Q: The target is a SWIM zinc finger family protein from Acinetobacter johnsonii.

Target sequence: MSSLINFLSRFSNATLQRSLSYAKHIDRETIEFFEENDDVTMYAQIEGTDYYDTAITYNLKKDRLIDDDCTCPVGYNCKHAAALARLFFQEYRQEFQQRYADSQS

Starting minibinder: QPYRFYRIIGGRLILIASGFRSYAEMREYYRRNEPGVNRRLDDFLEAYAERRRARRAAADADA

This is the structural model for those sequences.
């Protein structure tokens, strides 16, 4: 639990609380990953009042988020990015880390 | 080599293409070769890359 809290530490507590309801609104069929050097960008559309384009960027070497954005009115560090970050940590981080470790051998 | 593109297919993380030398080359491949290419996604990623660069520049100026 503490590692998830640290992973999400770029987001305020208020943002994290608001993000909890958006997990089910992430359109999983729109998820794509783009790897650039040690950075992995995760994209998804997330349903709110509209469908928003949301991305987070995760650095494999540092094992932390380094950027995010969204087309919602808040944009940077918004609740949609926080929801996407939570999903990435829970479902995808371990596999990307394993692939990264294998590539370093 | 450092640029790779993945998608979720059947609940699994699948490497779709690799071996790109730049982000621009990876995006060009994406635009030309993926069924159902989403211009919305491509436009967003271009804007995102620009906003990321601007945020890094602002952080450097404040240091």
């Amino acid at each position: 639990m503490s590692s998830l809290i640290n992973f999400l530490s770029r987001f305020s507590n208020a943002t994290l609380q608001r993000s909890l309801s958006y997990a089910k609104h992430i359109d999983r069929e729109t998820i794509e990953f783009f790897e650039e050097n040690d950075d992995v960008t995760m994209y998804a559309q997330i349903e709110g009042t509209d469908y928003y384009d949301t991305a987070i960027t995760y650095n494999l070497k540092k094992d932390r988020l380094i950027d995010d954005d969204c087309t919602c009115p808040v944009g940077y560090n918004c609740k949609h990015a926080a929801a996407l970050a939570r999903l990435f940590f829970q479902e995808y981080r371990q596999e990307f880390q394993q692939r990264y470790a294998d590539s370093q051998s | 080599q450092p640029y790779r593109f993945y998608r979720i297919i059947g609940g699994r993380l699948i490497l779709i293409a690799s071996g790109f030398r730049s982000y621009a080359e990876m995006r060009e491949y994406y635009r030309r070769n993926e069924p159902g290419v989403n211009r919305r996604l491509d436009d967003f990623l271009e804007a995102y890359a620009e906003r990321r660069r601007a945020r890094r520049a602002a952080a450097d100026a404040d240091a």

A: All structures and outcomes here are computed rather than measured, with each effect judged by comparing predicted interfaces.

Q: What does I8W/R52N do to the starting binder?

A: It is predicted to be damaging, so the start remains the template, the best design so far. I8, on the binder's first strand, rests against target I31, F33 and Y92, whereas the bulkier tryptophan reaches only Y92. R52, on the second helix, forms salt bridges with target E36 and D39, which a short, neutral asparagine cannot replace. Either loss could be responsible.

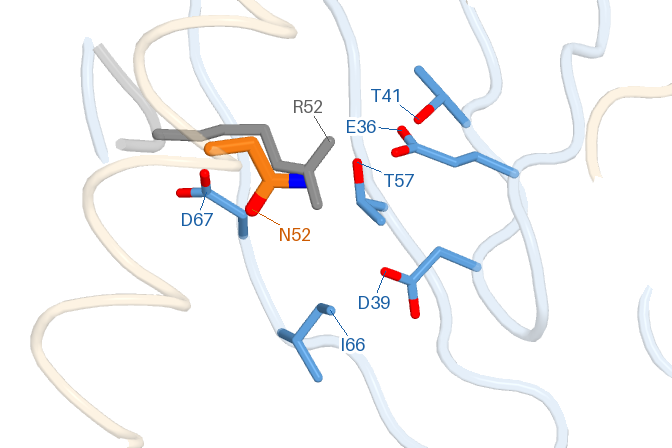
R52N is shown with target E36, D39, T57 and D67, with the old side chain gray, the new one orange and the target's residues blue. The close-ups each come from a single predicted structure, whose polar contacts are dashed; the discussion ignores those that don't recur across predictions.

Q: How does L41E fare?

A: It is predicted to be tolerated, without gain, and the template stays. On the second helix, leucine touches target E32, F34 and Y43. Glutamate keeps Y43 but brings its negative charge near E32. Binder L45 now also meets Y43, which may offset the cost.

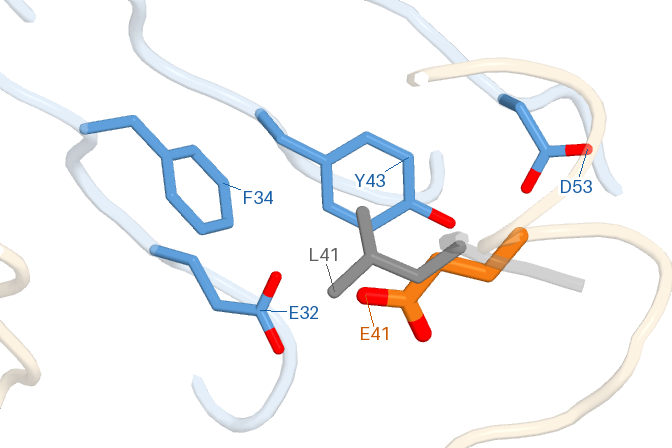
L41E is shown with target E32, F34, Y43 and D53.

Q: And R4Q/R55K?

A: This mutant is a poorer predicted binder and is set aside. Position 4 pairs with target E35 through the strand backbone, which glutamine does equally well. On the second helix, R55 forms salt bridges with target D67 and D69 and also reaches D68 and Y76, while lysine holds only D67. The visible loss is at 55, but the blame cannot be assigned from this pair.

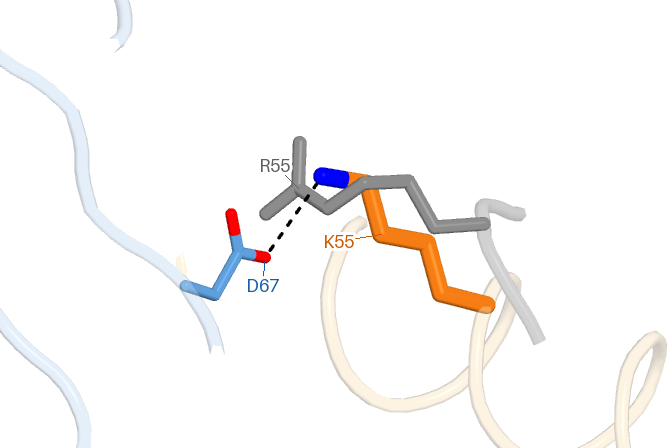
R55K is shown with target D67, the old binder laid onto the new pose.

Q: What about I14T?

A: It is expected to help, and it becomes the template. Neither isoleucine nor threonine at this spot on the second strand makes lasting contact with the target, so the contacts do not explain the gain. Threonine is more polar and suits strands well, so an effect on the binder's own fold is possible.

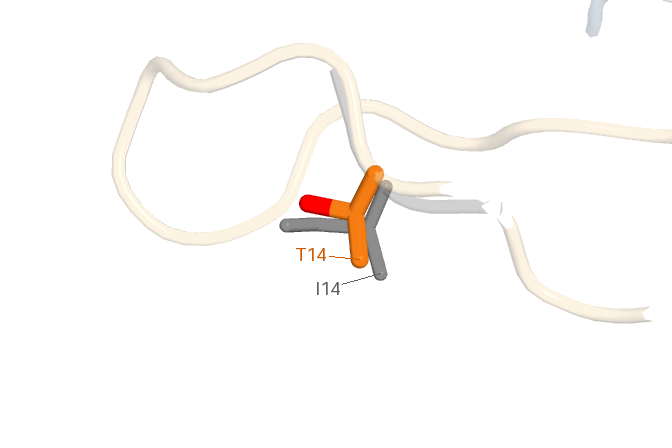
I14T is shown, with no target residue close enough to be drawn.

Q: What happens with Y30K/R55K?

A: The pair is computed to be unfavorable and is dropped. Y30, on the first helix, hydrogen-bonds to target E32 and lies against F34. Lysine forms a salt bridge with E32 but gives up the aromatic contact. K55 again holds only D67. Elsewhere, binder P2 loses target N37 and binder F5 loses F34, suggesting that the first strand sits less snugly.

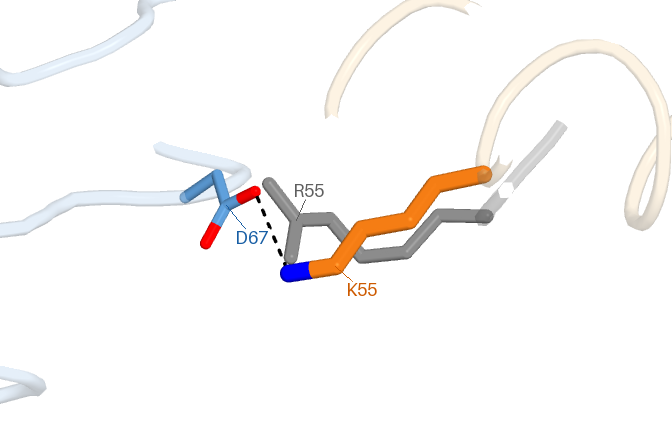
R55K is shown with target D67, the old binder laid onto the new pose.

Q: How does R27F do?

A: It is expected to hurt, leaving the template unchanged. R27, on the first helix, only grazes target F34, and phenylalanine finds no steady partner. Binder I8 also slips off target I31, and binder R55 loses its hydrogen bond to the D68 backbone. The cost may be indirect, since little is lost at 27 itself.

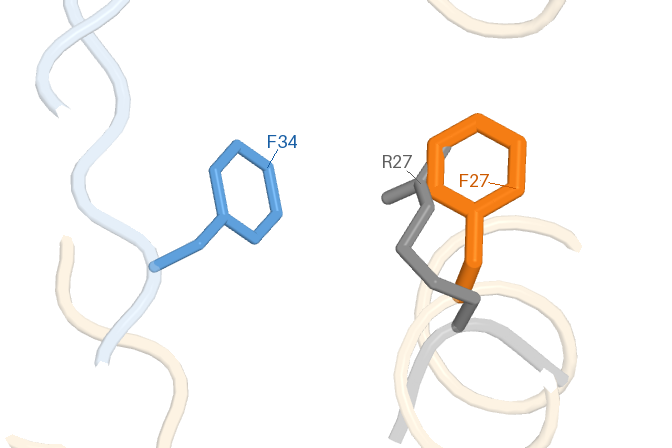
R27F is shown with target F34.

Q: What comes of P2T/L41E?

A: This is a better predicted binder, and both edits enter the template. Near the start of the first strand, threonine keeps proline's backbone pairing with target N37, adds a further hydrogen bond to it and leans on E35. Unlike proline, it has a backbone NH to donate. E41 again touches target Y43 and lies near E32, while binder R55 loses its links to D68 and D69. L41E alone made little difference earlier, so P2T is the likelier source of the gain.

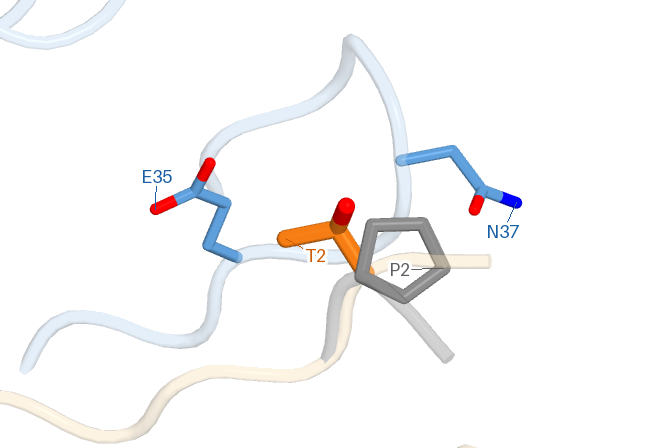
P2T is shown with target E35 and N37.

Q: What does F44Q do?

A: The prediction is that it is damaging, and F44 stays. From the second helix, this ring covers a broad patch of the target: Y43, D53, T54, A55, D69, C70 and T71. Glutamine reaches only T71. A flexible, polar side chain apparently cannot cover that surface as a flat ring does.

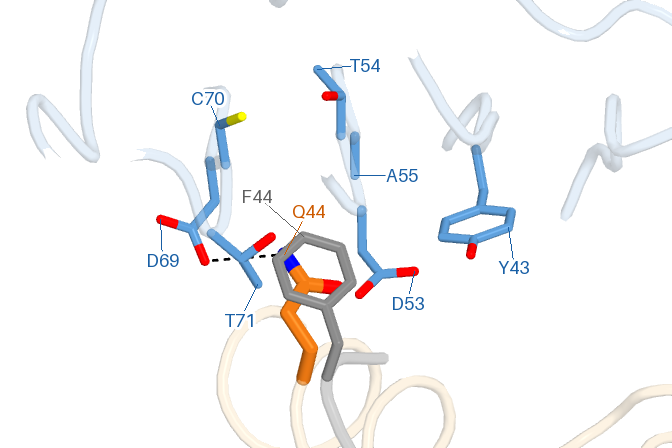
F44Q is shown with target Y43, D53, T54, A55, D69, C70 and T71.

Q: And Y23Q/M26L?

A: These first-helix edits are predicted to be tolerated, but bring no advantage and are not kept. Glutamine stays against target E36, as tyrosine did, and adds a hydrogen bond. Leucine takes over methionine's hydrophobic contact with target F34. Each seems to do its predecessor's job.

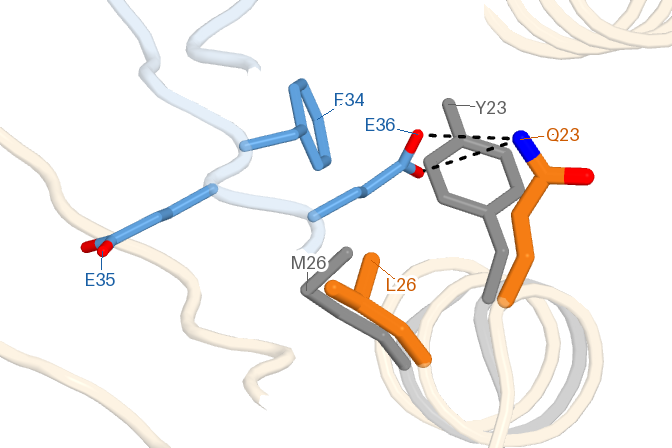
Y23Q and M26L are shown with target F34, E35 and E36.

Q: How about F5D?

A: It is expected to hurt badly and is discarded. F5, on the first strand, lies against target E32 and F34. Aspartate still reaches both, but replaces a hydrophobic ring with a negative charge beside E32. Binder T2 also loses its hold on target E35 and N37. Repulsion and aspartate's poor fit in strands may together loosen the pairing.

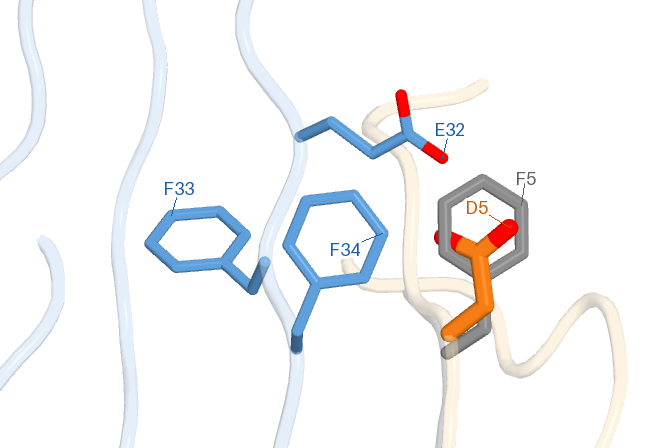
F5D is shown with target E32, F33 and F34.

Q: What is the result of R27F/E34V?

A: The combination is computed to be favorable and becomes the template. The binder's E34, in a loop, sits near the target's E32, and valine removes that meeting of like charges. F27 only brushes target F34, which arginine rested against, and binder R7 loses its salt bridge with E32. Since R27F alone was unfavorable on an earlier template, relief of repulsion is the more plausible explanation, though E34V is not tested alone.

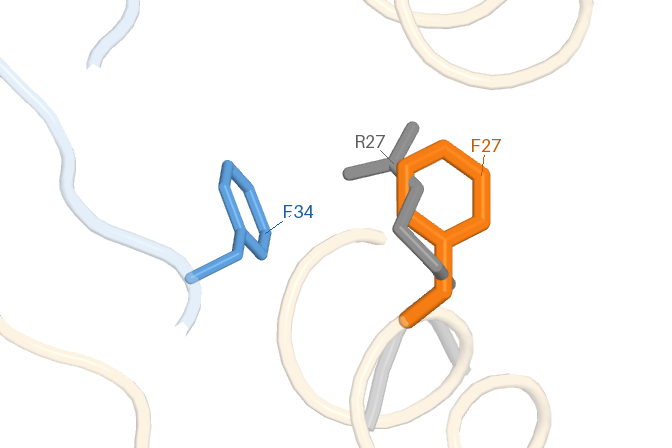
R27F is shown with target F34.

Q: What about A49L?

A: The mutant is a poorer predicted binder and is not adopted. Alanine, on the second helix, has no steady target contact, while leucine reaches target F34 and T41. However, binder Y23 and R52 both lose target E36, with R52 forming a salt bridge to D67 instead. The extra bulk may displace useful neighbors.

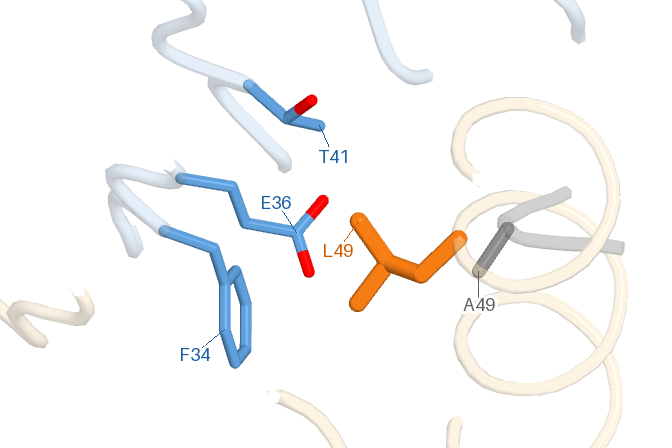
A49L is shown with target F34, E36 and T41.

Q: Does Q1N/D62N change anything?

A: It is predicted to be neutral, so the template stands. At the binder's N-terminus, asparagine sits against target N37, which glutamine only skims. Position 62, at the far end of the second helix, has no lasting target contact with or without its charge.

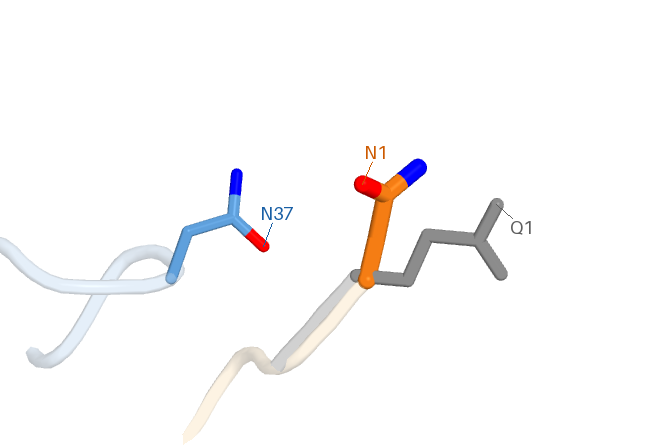
Q1N is shown with target N37.

Q: How does I8L/Y30M fare?

A: It is computed to be strongly unfavorable and is left behind. Leucine meets the same target residues as isoleucine: I31, F33 and Y92. Methionine keeps target F34 but loses tyrosine's contact with E32. Along the first strand, binder T2, Y6 and R7 lose contacts with target E35, R99 and E29 respectively, although R7 regains E32. Losing the ring at 30 or the strand-favoring branched side chain at 8 could each unsettle this region.

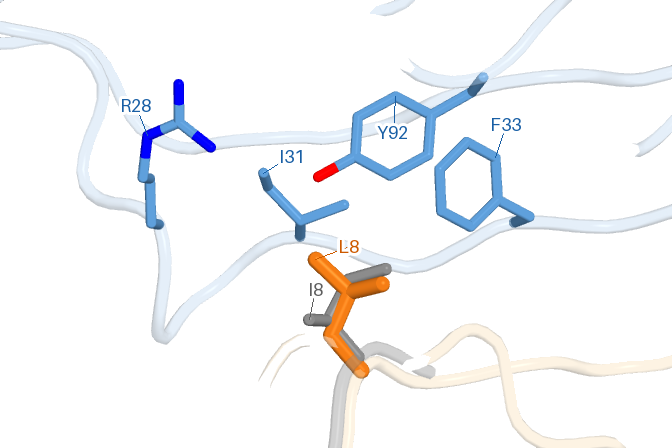
I8L is shown with target R28, I31, F33 and Y92.

Q: And Q1N/I9V?

A: Both together are predicted to be tolerated, with no gain to carry forward. N1 again rests on target N37. Position 9, on the first strand, stays clear of the target, and valine preserves isoleucine's branched, hydrophobic character.

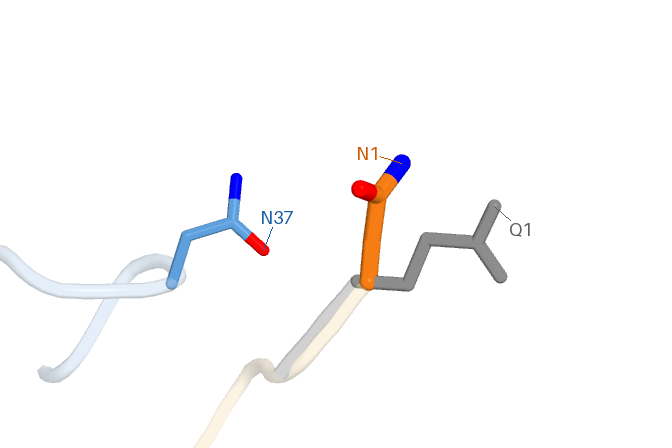
Q1N is shown with target N37.

Q: What does R55E do?

A: Even this charge reversal is predicted to be tolerated, though the template keeps arginine. R55's salt bridge with target D67 gives way to a like-charge approach. Binder R52 shifts its salt bridge from E36 to D67, perhaps compensating. R55 is therefore not essential in this template, a reason for caution about blaming R55K for the earlier losses.

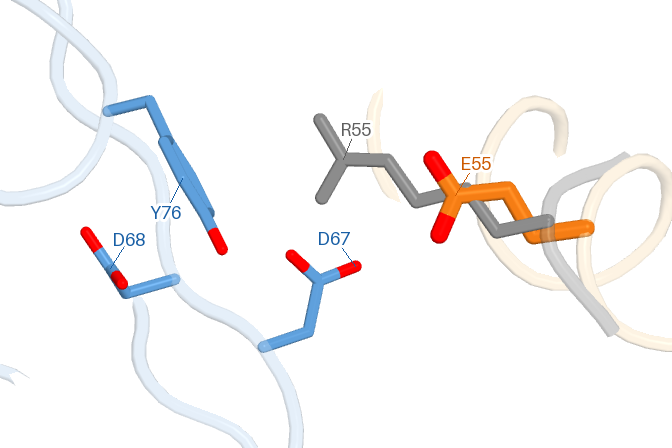
R55E is shown with target D67, D68 and Y76.

Q: What happens with T2P?

A: Restoring proline is predicted to be severely damaging, so threonine stays. T2 lies against target E35 and hydrogen-bonds to N37, whereas proline makes only glancing contact with E35, E36 and N37. Binder R7 also trades its hydrogen bond to the target E29 backbone for a salt bridge with E32. This single edit shows that position 2 matters in the predictions, probably by securing the end of the paired strand.

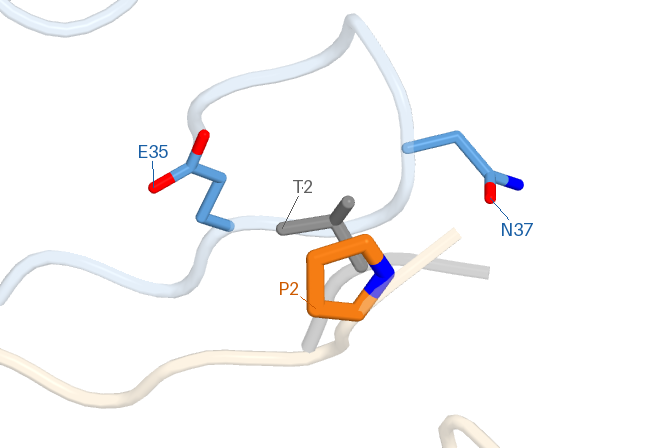
T2P is shown with target E35 and N37.

Q: How about Y23V/L45A?

A: This mutant is a much poorer predicted binder and is not kept. Valine scarcely reaches target E36, where tyrosine rested. On the second helix, alanine retains target F34 but loses leucine's contact with Y43. Binder T2 and Y6 also come off target E35 and R99. Both edits shrink side chains and probably leave gaps, but their shares cannot be separated.

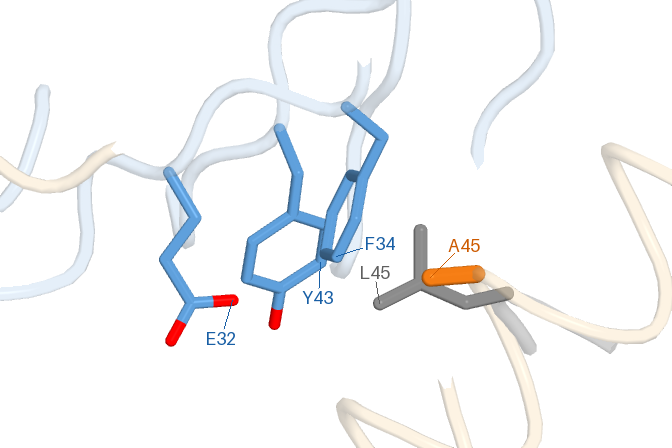
L45A is shown with target E32, F34 and Y43.

Q: Which design is best overall?

A: The template carrying P2T/I14T/R27F/E34V/L41E is a far better predicted binder than the start, with a confidently modelled interface.

Its sequence is: QTYRFYRIIGGRLTLIASGFRSYAEMFEYYRRNVPGVNRREDDFLEAYAERRRARRAAADADA

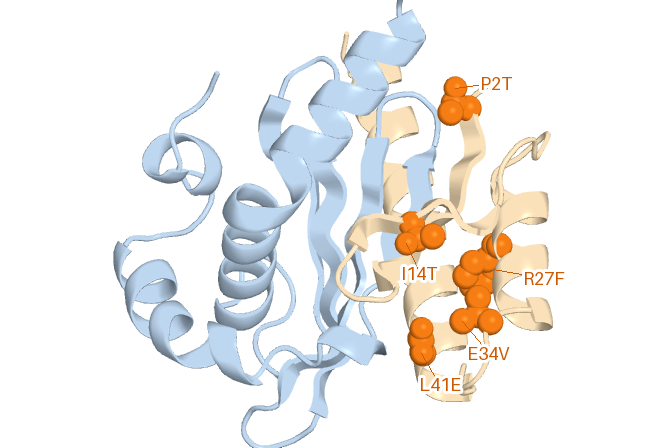
The whole final complex is shown with the target pale blue, the binder pale orange and the side chains that differ from the start as orange spheres.

Q: What does this target want from a binder?

A: The predictions favor a strand that pairs with the target's F33 to N37 stretch through the backbones of binder positions 2, 4 and 6. They prefer threonine to proline at 2, and an aromatic ring to aspartate at 5. Binder Y6, I8 and L13 supply hydrophobic cover around target F33, Y92 and F96. Both replacements of I8 fare worse, though each comes with another edit.

On the helices, the predictions favor phenylalanine at 44, spread across the target patch around Y43 and A55. Binder M26, Y30 and L45 surround target F34, and mutants that replace Y30 or shrink L45 fare worse, again in pairs. Binder Y48 both packs against the target and hydrogen-bonds to T57, but is never varied.

The target's face is acidic, and the best model meets D53, D69, E36 and D39 with binder R40, R51, R52 and R56. Charge effects depend on position: glutamate is tolerated at 41 and 55, while removing it from binder position 34 accompanies a gain. Positions 1, 9 and 62 accept conservative changes, and threonine is favored at 14 for reasons the contacts do not reveal. Above all, the predictions favor avoiding proline at 2, negative charge at 5, loss of the ring at 44 and added bulk at 49.